# A minibinder against Lachnospiraceae hydroxyacylglutathione hydrolase

The starting design is a 72-residue minibinder that lays its first and fourth helices across a loop-rich surface of hydroxyacylglutathione hydrolase from Lachnospiraceae. Every structure here, and every gain, loss or tie in binding, is computed rather than measured.

Target sequence: MKVNYKQIPVMGTNCYLVWDEFTKNAVCIDPGFAGRKIAIDIQKFGLKLKSIFITHSHADHVSGIDDMCAAIETVPVIYMSKLEMMYEDFPFKKQWGHSCHKRYWEEYSMVVIDSMQFKVIPTPGHLPGSVCIITNKYLISGDLLTNDSIGRTDFIGGNVNDMFFSLEKVLKLSDSLIVLPGHGAVTTMEKIKNCNPYVKRIFRKI

Starting binder: SLSKEDKEIEKELGVIYRRAFSDPDAVSKLVEMVKGKYPRIEKLLKKLLKVVGKDPNKAVKDMNDIINVIYQ

In silico complex, binder last:
């Protein structure tokens, strides 16, 4: 089974393309800014975009959706948490995915595309509807957890207690997972557990 | 391909966004950095400057337009 990914950093935020090697059926995760650039990469790799997954709805994770979809002439289904619709002051609900059908992780906690199984873990704290997504050996952590930091909780909708419980849940996952964070470099769960200073401070290893 | 200057513009836009557009002086400094060098980006940055701190929907839209020009 061959599941490929490509990290596409724009303005310090990571978009991911994840696809089945054989079929080229793909998911785009967090198409932030530069939707036309993302579309060029989709076309360059010969990918067939099936769905868009949103870890959370901050602007740097969603603002490229419409430009991307227009450039590849497709209107994929968007999967996101229903909780991301609760905050009326999220500035981009009307400006992204206008014509796209939305499905909510609360009703579709797993999506299967060929041999790829995408399981959703609710991980509130950064936003109430923040999720992590597991597929194959990859953990797409959004803004919960990066190699050297954890997600901020001081924006509207953030909650430090929720962040703590979400981190505790995710840090019980396998050390061998490759972590695809919303910001920064690709890493591993083992490296995070042993070297991330915020994780070490919060959860203190002997 | 992105020039060194394009990468610096992108980096500074990222900082401006992560500070929730709270620093219009950072946008002004970016306008001065590109002045006379990048007319399309300069025009778009001046447009962003007018809305930063006032209309976050418009500010993100204007920022997205700048980034699309950078990656042309």
């Amino acid at each position: 089974m061959k599941v490929n990914y490509k990290q596409i950093p724009v303005m310090g935020t990571n978009c991911y393309l994840v696809w089945d090697e054989f079929t080229k059926n793909a998911v785009c995760i967090d198409p932030g800014f530069a939707g036309r650039k993302i579309a060029i990469d989709i076309q360059k790799f010969g990918l067939k975009l099936k769905s868009i997954f949103i870890t959370h709805s901050h602007a740097d994770h969603v603002s490229g959706i419409d430009d991307m979809c227009a450039a590849i002439e497709t209107v994929p289904v968007i999967y996101m948490s229903k909780l991301e619709m609760m905050y009326e002051d999220f500035p981009f609900k009307k400006q992204w995915g206008h014509s796209c059908h939305k499905r909510y992780w609360e009703e579709y906690s797993m999506v299967v595309i060929d041999s790829m199984q995408f399981k959703v873990i609710p991980t509130p704290g950064h936003l109430p509807g923040s999720v992590c997504i597991i597929t194959n050996k990859y953990l797409i952590s959004g803004d919960l957890l990066t190699n050297d930091s954890i997600g901020r909780t001081d924006f509207i909708g953030g909650n430090v207690n929720d962040m703590f419980f979400s981190l505790e849940k995710v840090l019980k996952l396998s050390d061998s997972l490759i972590v695809l964070p919303g910001h920064g470099a690709v890493t591993t769960m083992e490296k995070i557990k042993n070297c991330n200073p915020y994780v070490k401070r919060i959860f203190r290893k002997i | 391909s992105l020039s060194k200057e394009d990468k610096e513009i992108e980096k500074e836009l990222g900082v401006i966004y992560r500070r929730a557009f709270s620093d219009p002086d950072a946008v002004s400094k970016l306008v001065e950095m590109v002045k006379g060098k990048y007319p399309r980006i300069e025009k778009l940055l001046k447009k962003l400057l007018k809305v930063v701190g006032k209309d976050p929907n418009k500010a993100v839209k204007d920022m997205n337009d700048i980034i699309n020009v950078i990656y042309q």

On binder helix 1, E10, L13 and R18 gather around target M11, with E10 and R18 hydrogen bonding to its backbone. Binder Y17 rests against target F33, A59 and D60 and hydrogen bonds to the last two.

Helix 4 runs from binder N57, beside target Q95, to binder Y71, against target V10, A34 and K37. Along the way, binder V60, M63 and I67 cover a nonpolar patch that includes target M11, F33 and A34, while binder N64 and N68 supply hydrogen bonds.

## The rim of the interface

The first step is F21→I, in the binder loop after helix 1. Following this mutation, the binder is predicted to hold the target less tightly. F21 has no lasting contact with the target, whereas I21 reaches target F92. Elsewhere, however, binder M63 loses touch with target M11, which may cost more than the new contact earns. The starting sequence remains the working design, the one on which the next mutation is made.

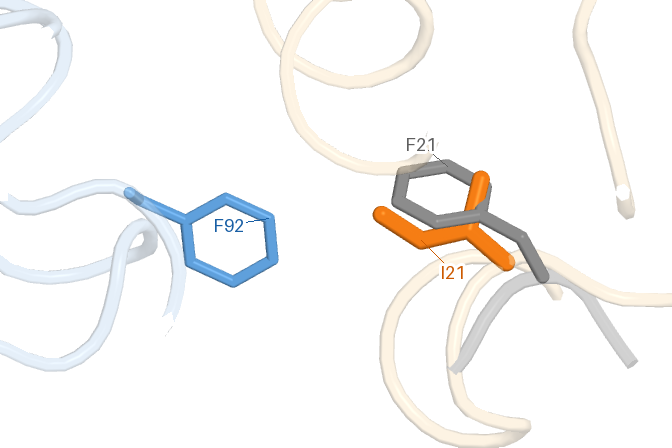
Binder F21→I beside target F92, with the old side chain in gray, the new one in orange and the target in blue. The close-ups each come from a single predicted structure, whose polar contacts are dashed; the discussion ignores those that don't recur across predictions.

D6→E, on binder helix 1, likely leaves binding neither tighter nor looser than in the working design. Glutamate keeps the negative charge and adds a little reach, but neither side chain settles against the target. D6 stays.

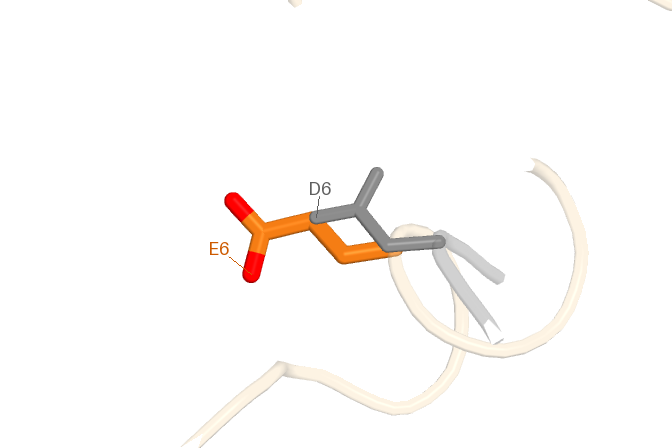
Binder D6→E, with no target residue near enough to be drawn.

## Around target M11 and A34

Swap in I67→V on helix 4 and the binder's predicted affinity ends up about where it was. Valine is one carbon smaller than isoleucine, yet it still meets target M11 and A34, so that carbon seems to contribute little. The working design keeps I67.

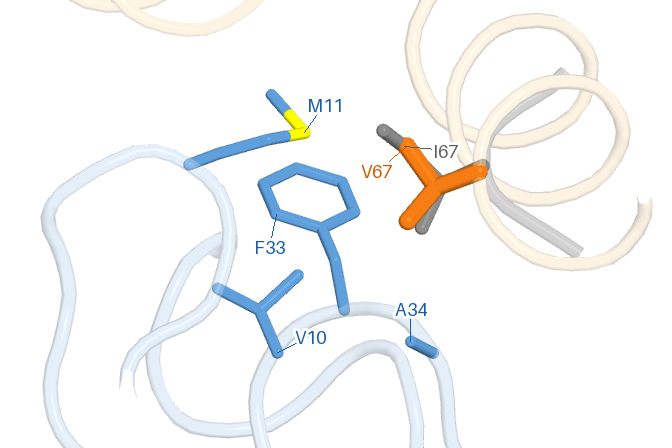
Binder I67→V among target V10, M11, F33 and A34.

Following E10→K + L13→F on helix 1, the binder is expected to bind far less tightly. In the working design, E10 lies against target V10 and M11 and hydrogen bonds to the M11 backbone, while binder L13 touches that same methionine. The variant cannot be placed reliably on the target, so its contacts are unknown. The reversed charge, the bulkier ring or both could be responsible, and neither mutation is kept.

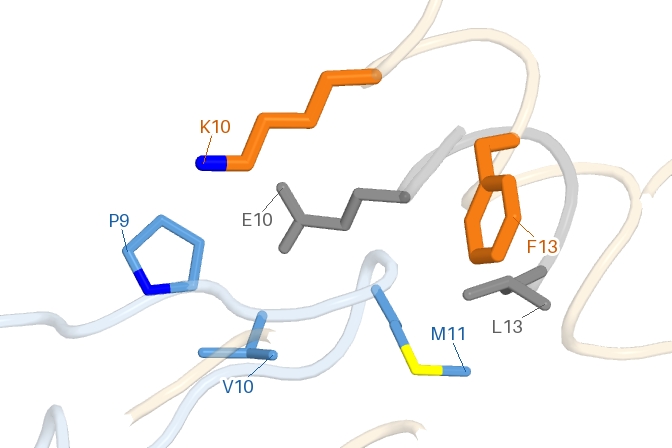
Binder E10→K + L13→F, laid onto the earlier design's pose, near target P9, V10 and M11.

## The polar contacts of both helices

N64→R + N68→A, on helix 4, likely makes a much looser binder than the working design. Binder N64 hydrogen bonds to the backbones of target A34 and S63; arginine keeps the S63 bond and the contact with target F33, but gives up A34. Binder N68 leans on target R36 and hydrogen bonds to target D67, and the short, nonpolar alanine does neither. Lost polar contacts plausibly explain the drop, though the two mutations' shares cannot be separated. Both asparagines stay.

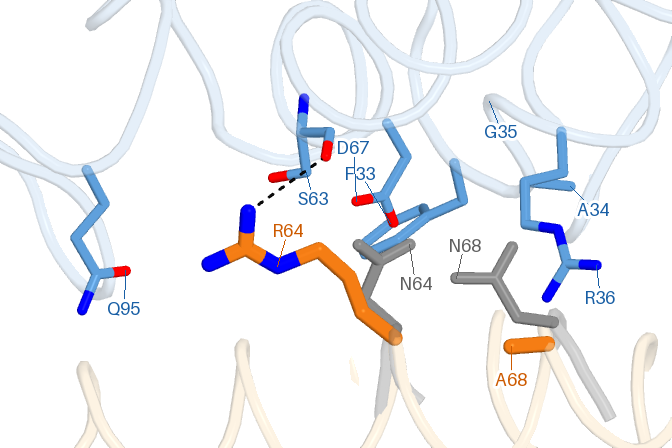
Binder N64→R + N68→A with target F33, A34, R36, S63 and D67 among the surrounding residues.

With E10→Q + N64→T swapped in, one on each helix, the binder is modelled as far weaker. Both original side chains hydrogen bond to the target's backbone, E10 at target M11 and N64 at target A34 and S63. No trustworthy arrangement emerges for the variant, so contacts cannot show which mutation does the harm. The pair is set aside.

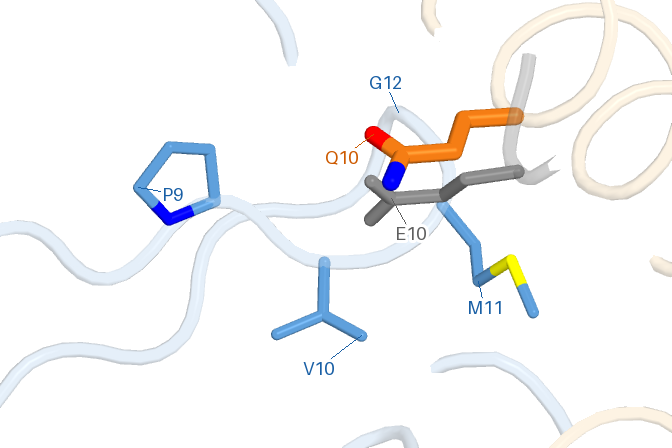
Binder E10→Q, from the paired mutation, near target P9, V10, M11 and G12.

Following E10→Q alone, the binder is predicted to bind far less tightly than the working design. Again it has no dependable placement, so this mutation is enough without N64→T. Glutamine is nearly the size of glutamate but uncharged. A reasonable inference, consistent with the lysine variant too, is that the carboxylate matters, perhaps as a strong hydrogen bond acceptor for the target's M11 backbone. E10 is retained.

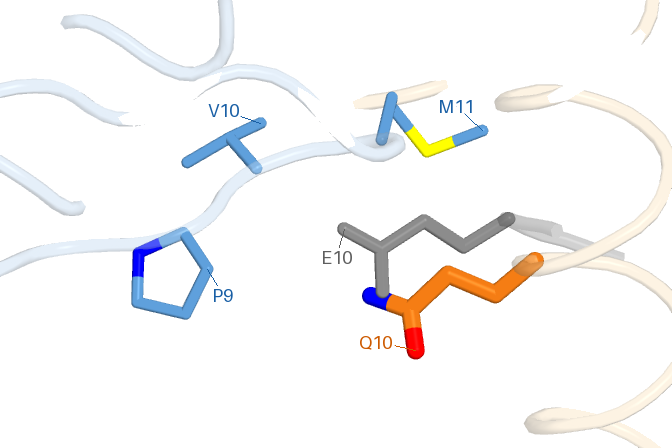
Binder E10→Q beside target P9, V10 and M11.

## The nonpolar surface from target M11 to F92

Y38→E + M63→L likely makes the binder tighter than the working design. Binder position 38 sits in a loop and has no sustained target contact as either residue. On helix 4, L63 covers target M11 and F33 as methionine does, while binder L13 slips away from M11. Leucine is less flexible and may cost less to hold in place, but the contacts do not explain the gain, and neither mutation is tested alone. Both are carried forward into the working design.

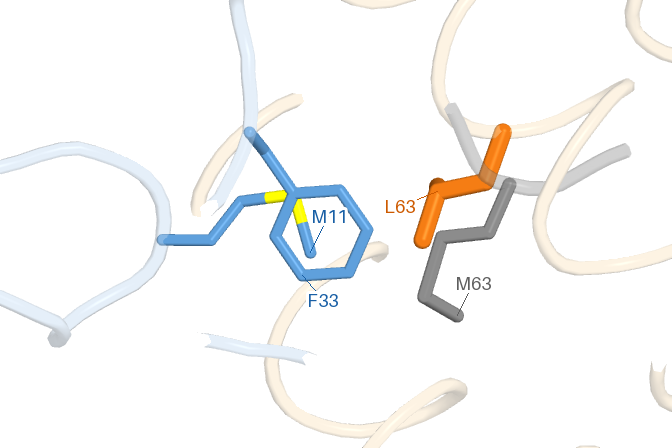
Binder M63→L against target M11 and F33.

Swap F21→I into this new background and predicted binding ends up much like the working design's. Here binder F21 already reaches target F92, and isoleucine preserves that contact. Binder L13 regains target M11 and binder I67 picks up target V10, while binder N57 loses target F92. F21 stays. Compare this with the first step: a mutation's effect can depend on the sequence around it.

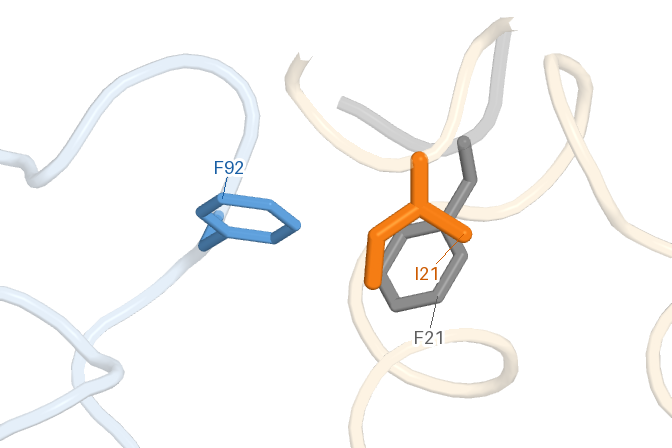
Binder F21→I next to target F92.

## The surface around target D60

Following Y17→W + N64→R, the binder is expected to bind about as tightly as the working design. Tryptophan keeps tyrosine's contacts with target F33, A59 and D60, including a hydrogen bond to the D60 side chain, and trades target F92 for M11. Binder R64 only grazes the target, lacking asparagine's bond to the target S63 backbone, and some binder contacts with target P91 and F92 fade. The mutations could each be neutral or could offset each other. Neither is adopted.

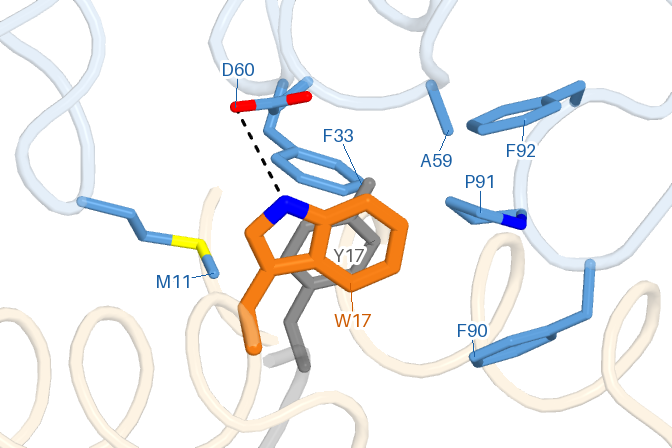
Binder Y17→W among target M11, F33, A59, D60, F90, P91 and F92.

The next step, Y17→K, likely gives a looser binder than the working design. Lysine forms a salt bridge with target D60 and hydrogen bonds to target T13 and the M11 backbone. However, it gives up the ring's packing against target F33, A59 and F92, and binder R18 loses its bond to target M11. The new polar contacts apparently cannot replace a broad aromatic surface, so Y17 remains.

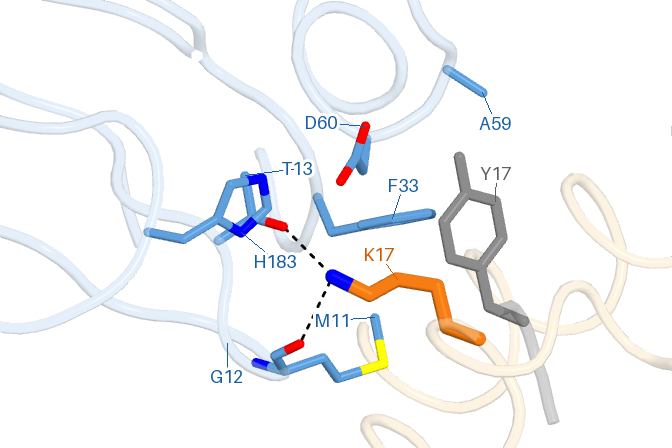
Binder Y17→K with target M11, G12, T13, F33, A59, D60 and H183.

## The patch formed by target V10, M11, F33 and A34

Put I67→T into helix 4 and computed binding ends up level with the working design's. Threonine keeps target M11 and A34, adds target V10 and F33, and hydrogen bonds to the A34 backbone. The cost of taking its hydroxyl out of water may cancel those additions. The mutation is not kept.

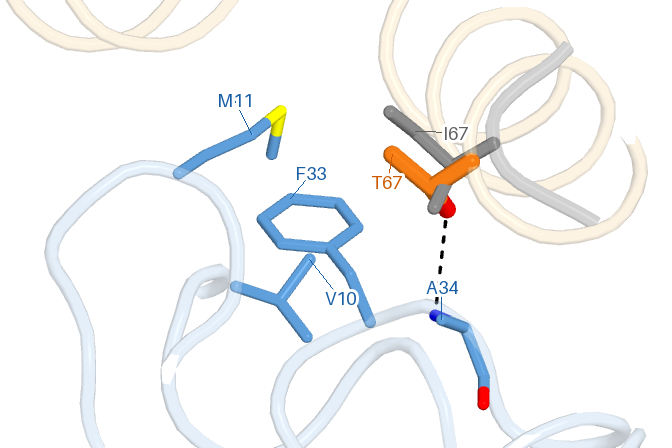
Binder I67→T beside target V10, M11, F33 and A34.

Following I67→L, the binder is predicted to grip the target more tightly. Leucine extends isoleucine's contacts with target M11 and A34 to V10 and F33. Binder Y17 also gains target M11 and binder N57 gains target Q95, although binder Y17, R18 and N64 lose some hydrogen bonding. Threonine touches the same patch without benefit, so leucine's advantage may lie in its shape and wholly nonpolar surface. L67 joins the working design.

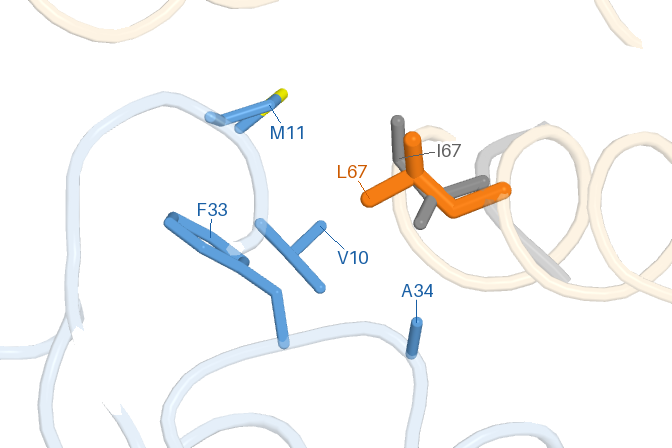
Binder I67→L beside target V10, M11, F33 and A34.

L67→G likely makes the binder far looser than the new working design. Without a side chain, this position loses target V10 and F33 and only brushes M11 and A34. Added hydrogen bonds from binder Y17 to target A59 and D60 do not compensate. Glycine probably leaves a gap and may also destabilize the helix, so L67 stays.

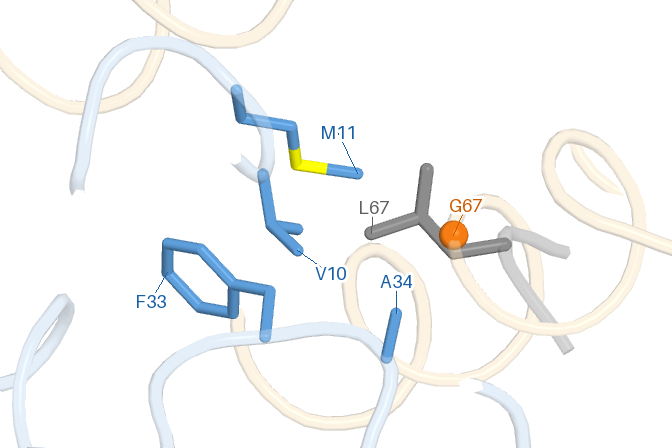
Binder L67→G beside target V10, M11, F33 and A34.

Swap in L13→I + R18→L on helix 1 and the binder ends up with weaker predicted binding. Both original residues only skim target M11 in the working design. I13 sits more firmly against it, while L18 makes no lasting contact. Binder N64 regains its bond to the target S63 backbone, and binder N57 loses target Q95. These mixed changes offer no clear cause, and the pair is dropped.

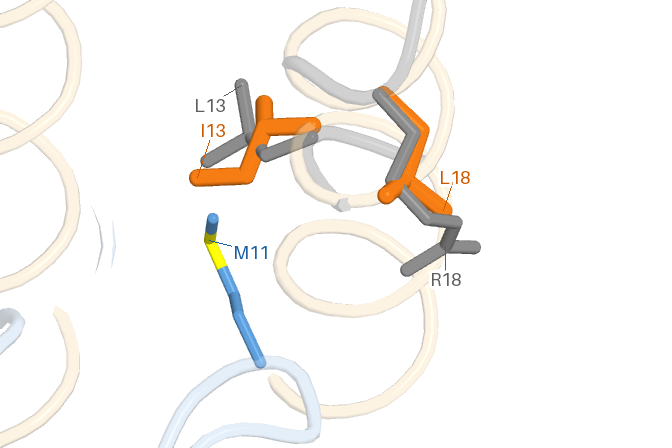
Binder L13→I + R18→L near target M11.

## The whole interface

The best design overall carries Y38→E + M63→L + I67→L. It is predicted to bind far better than the starting design, and its interface is modelled with confidence.

Final binder: SLSKEDKEIEKELGVIYRRAFSDPDAVSKLVEMVKGKEPRIEKLLKKLLKVVGKDPNKAVKDLNDILNVIYQ

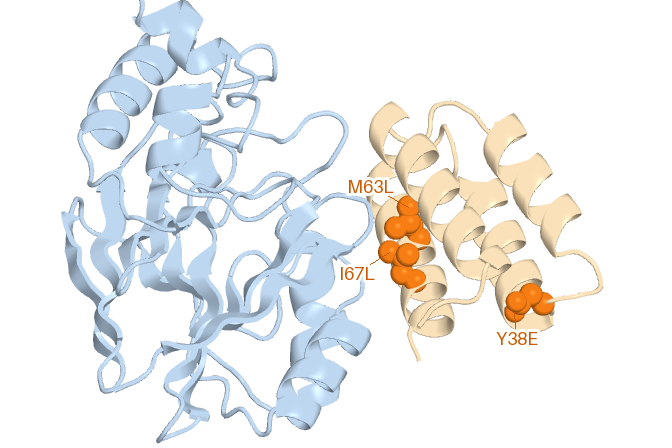
The final complex, with the target in pale blue, the binder in pale orange and the side chains from Y38→E + M63→L + I67→L as orange spheres.

The predictions favor nonpolar cover over target V10, M11, F33 and A34. Leucine does best among the residues tried at binder position 67, and leucine at 63 is favored in company with E38. Binder position 17 appears to suit an aromatic ring that can also hydrogen bond to target D60.

Around that core, the predictions favor glutamate at binder position 10, against the target M11 backbone. They also support keeping binder N64 and N68 for their hydrogen bonds to target A34, R36 and D67, although that evidence comes only from paired mutations. They argue against removing the negative charge at binder position 10, trading the ring at 17 for lysine, placing glycine at 67, or combining isoleucine at 13 with leucine at 18.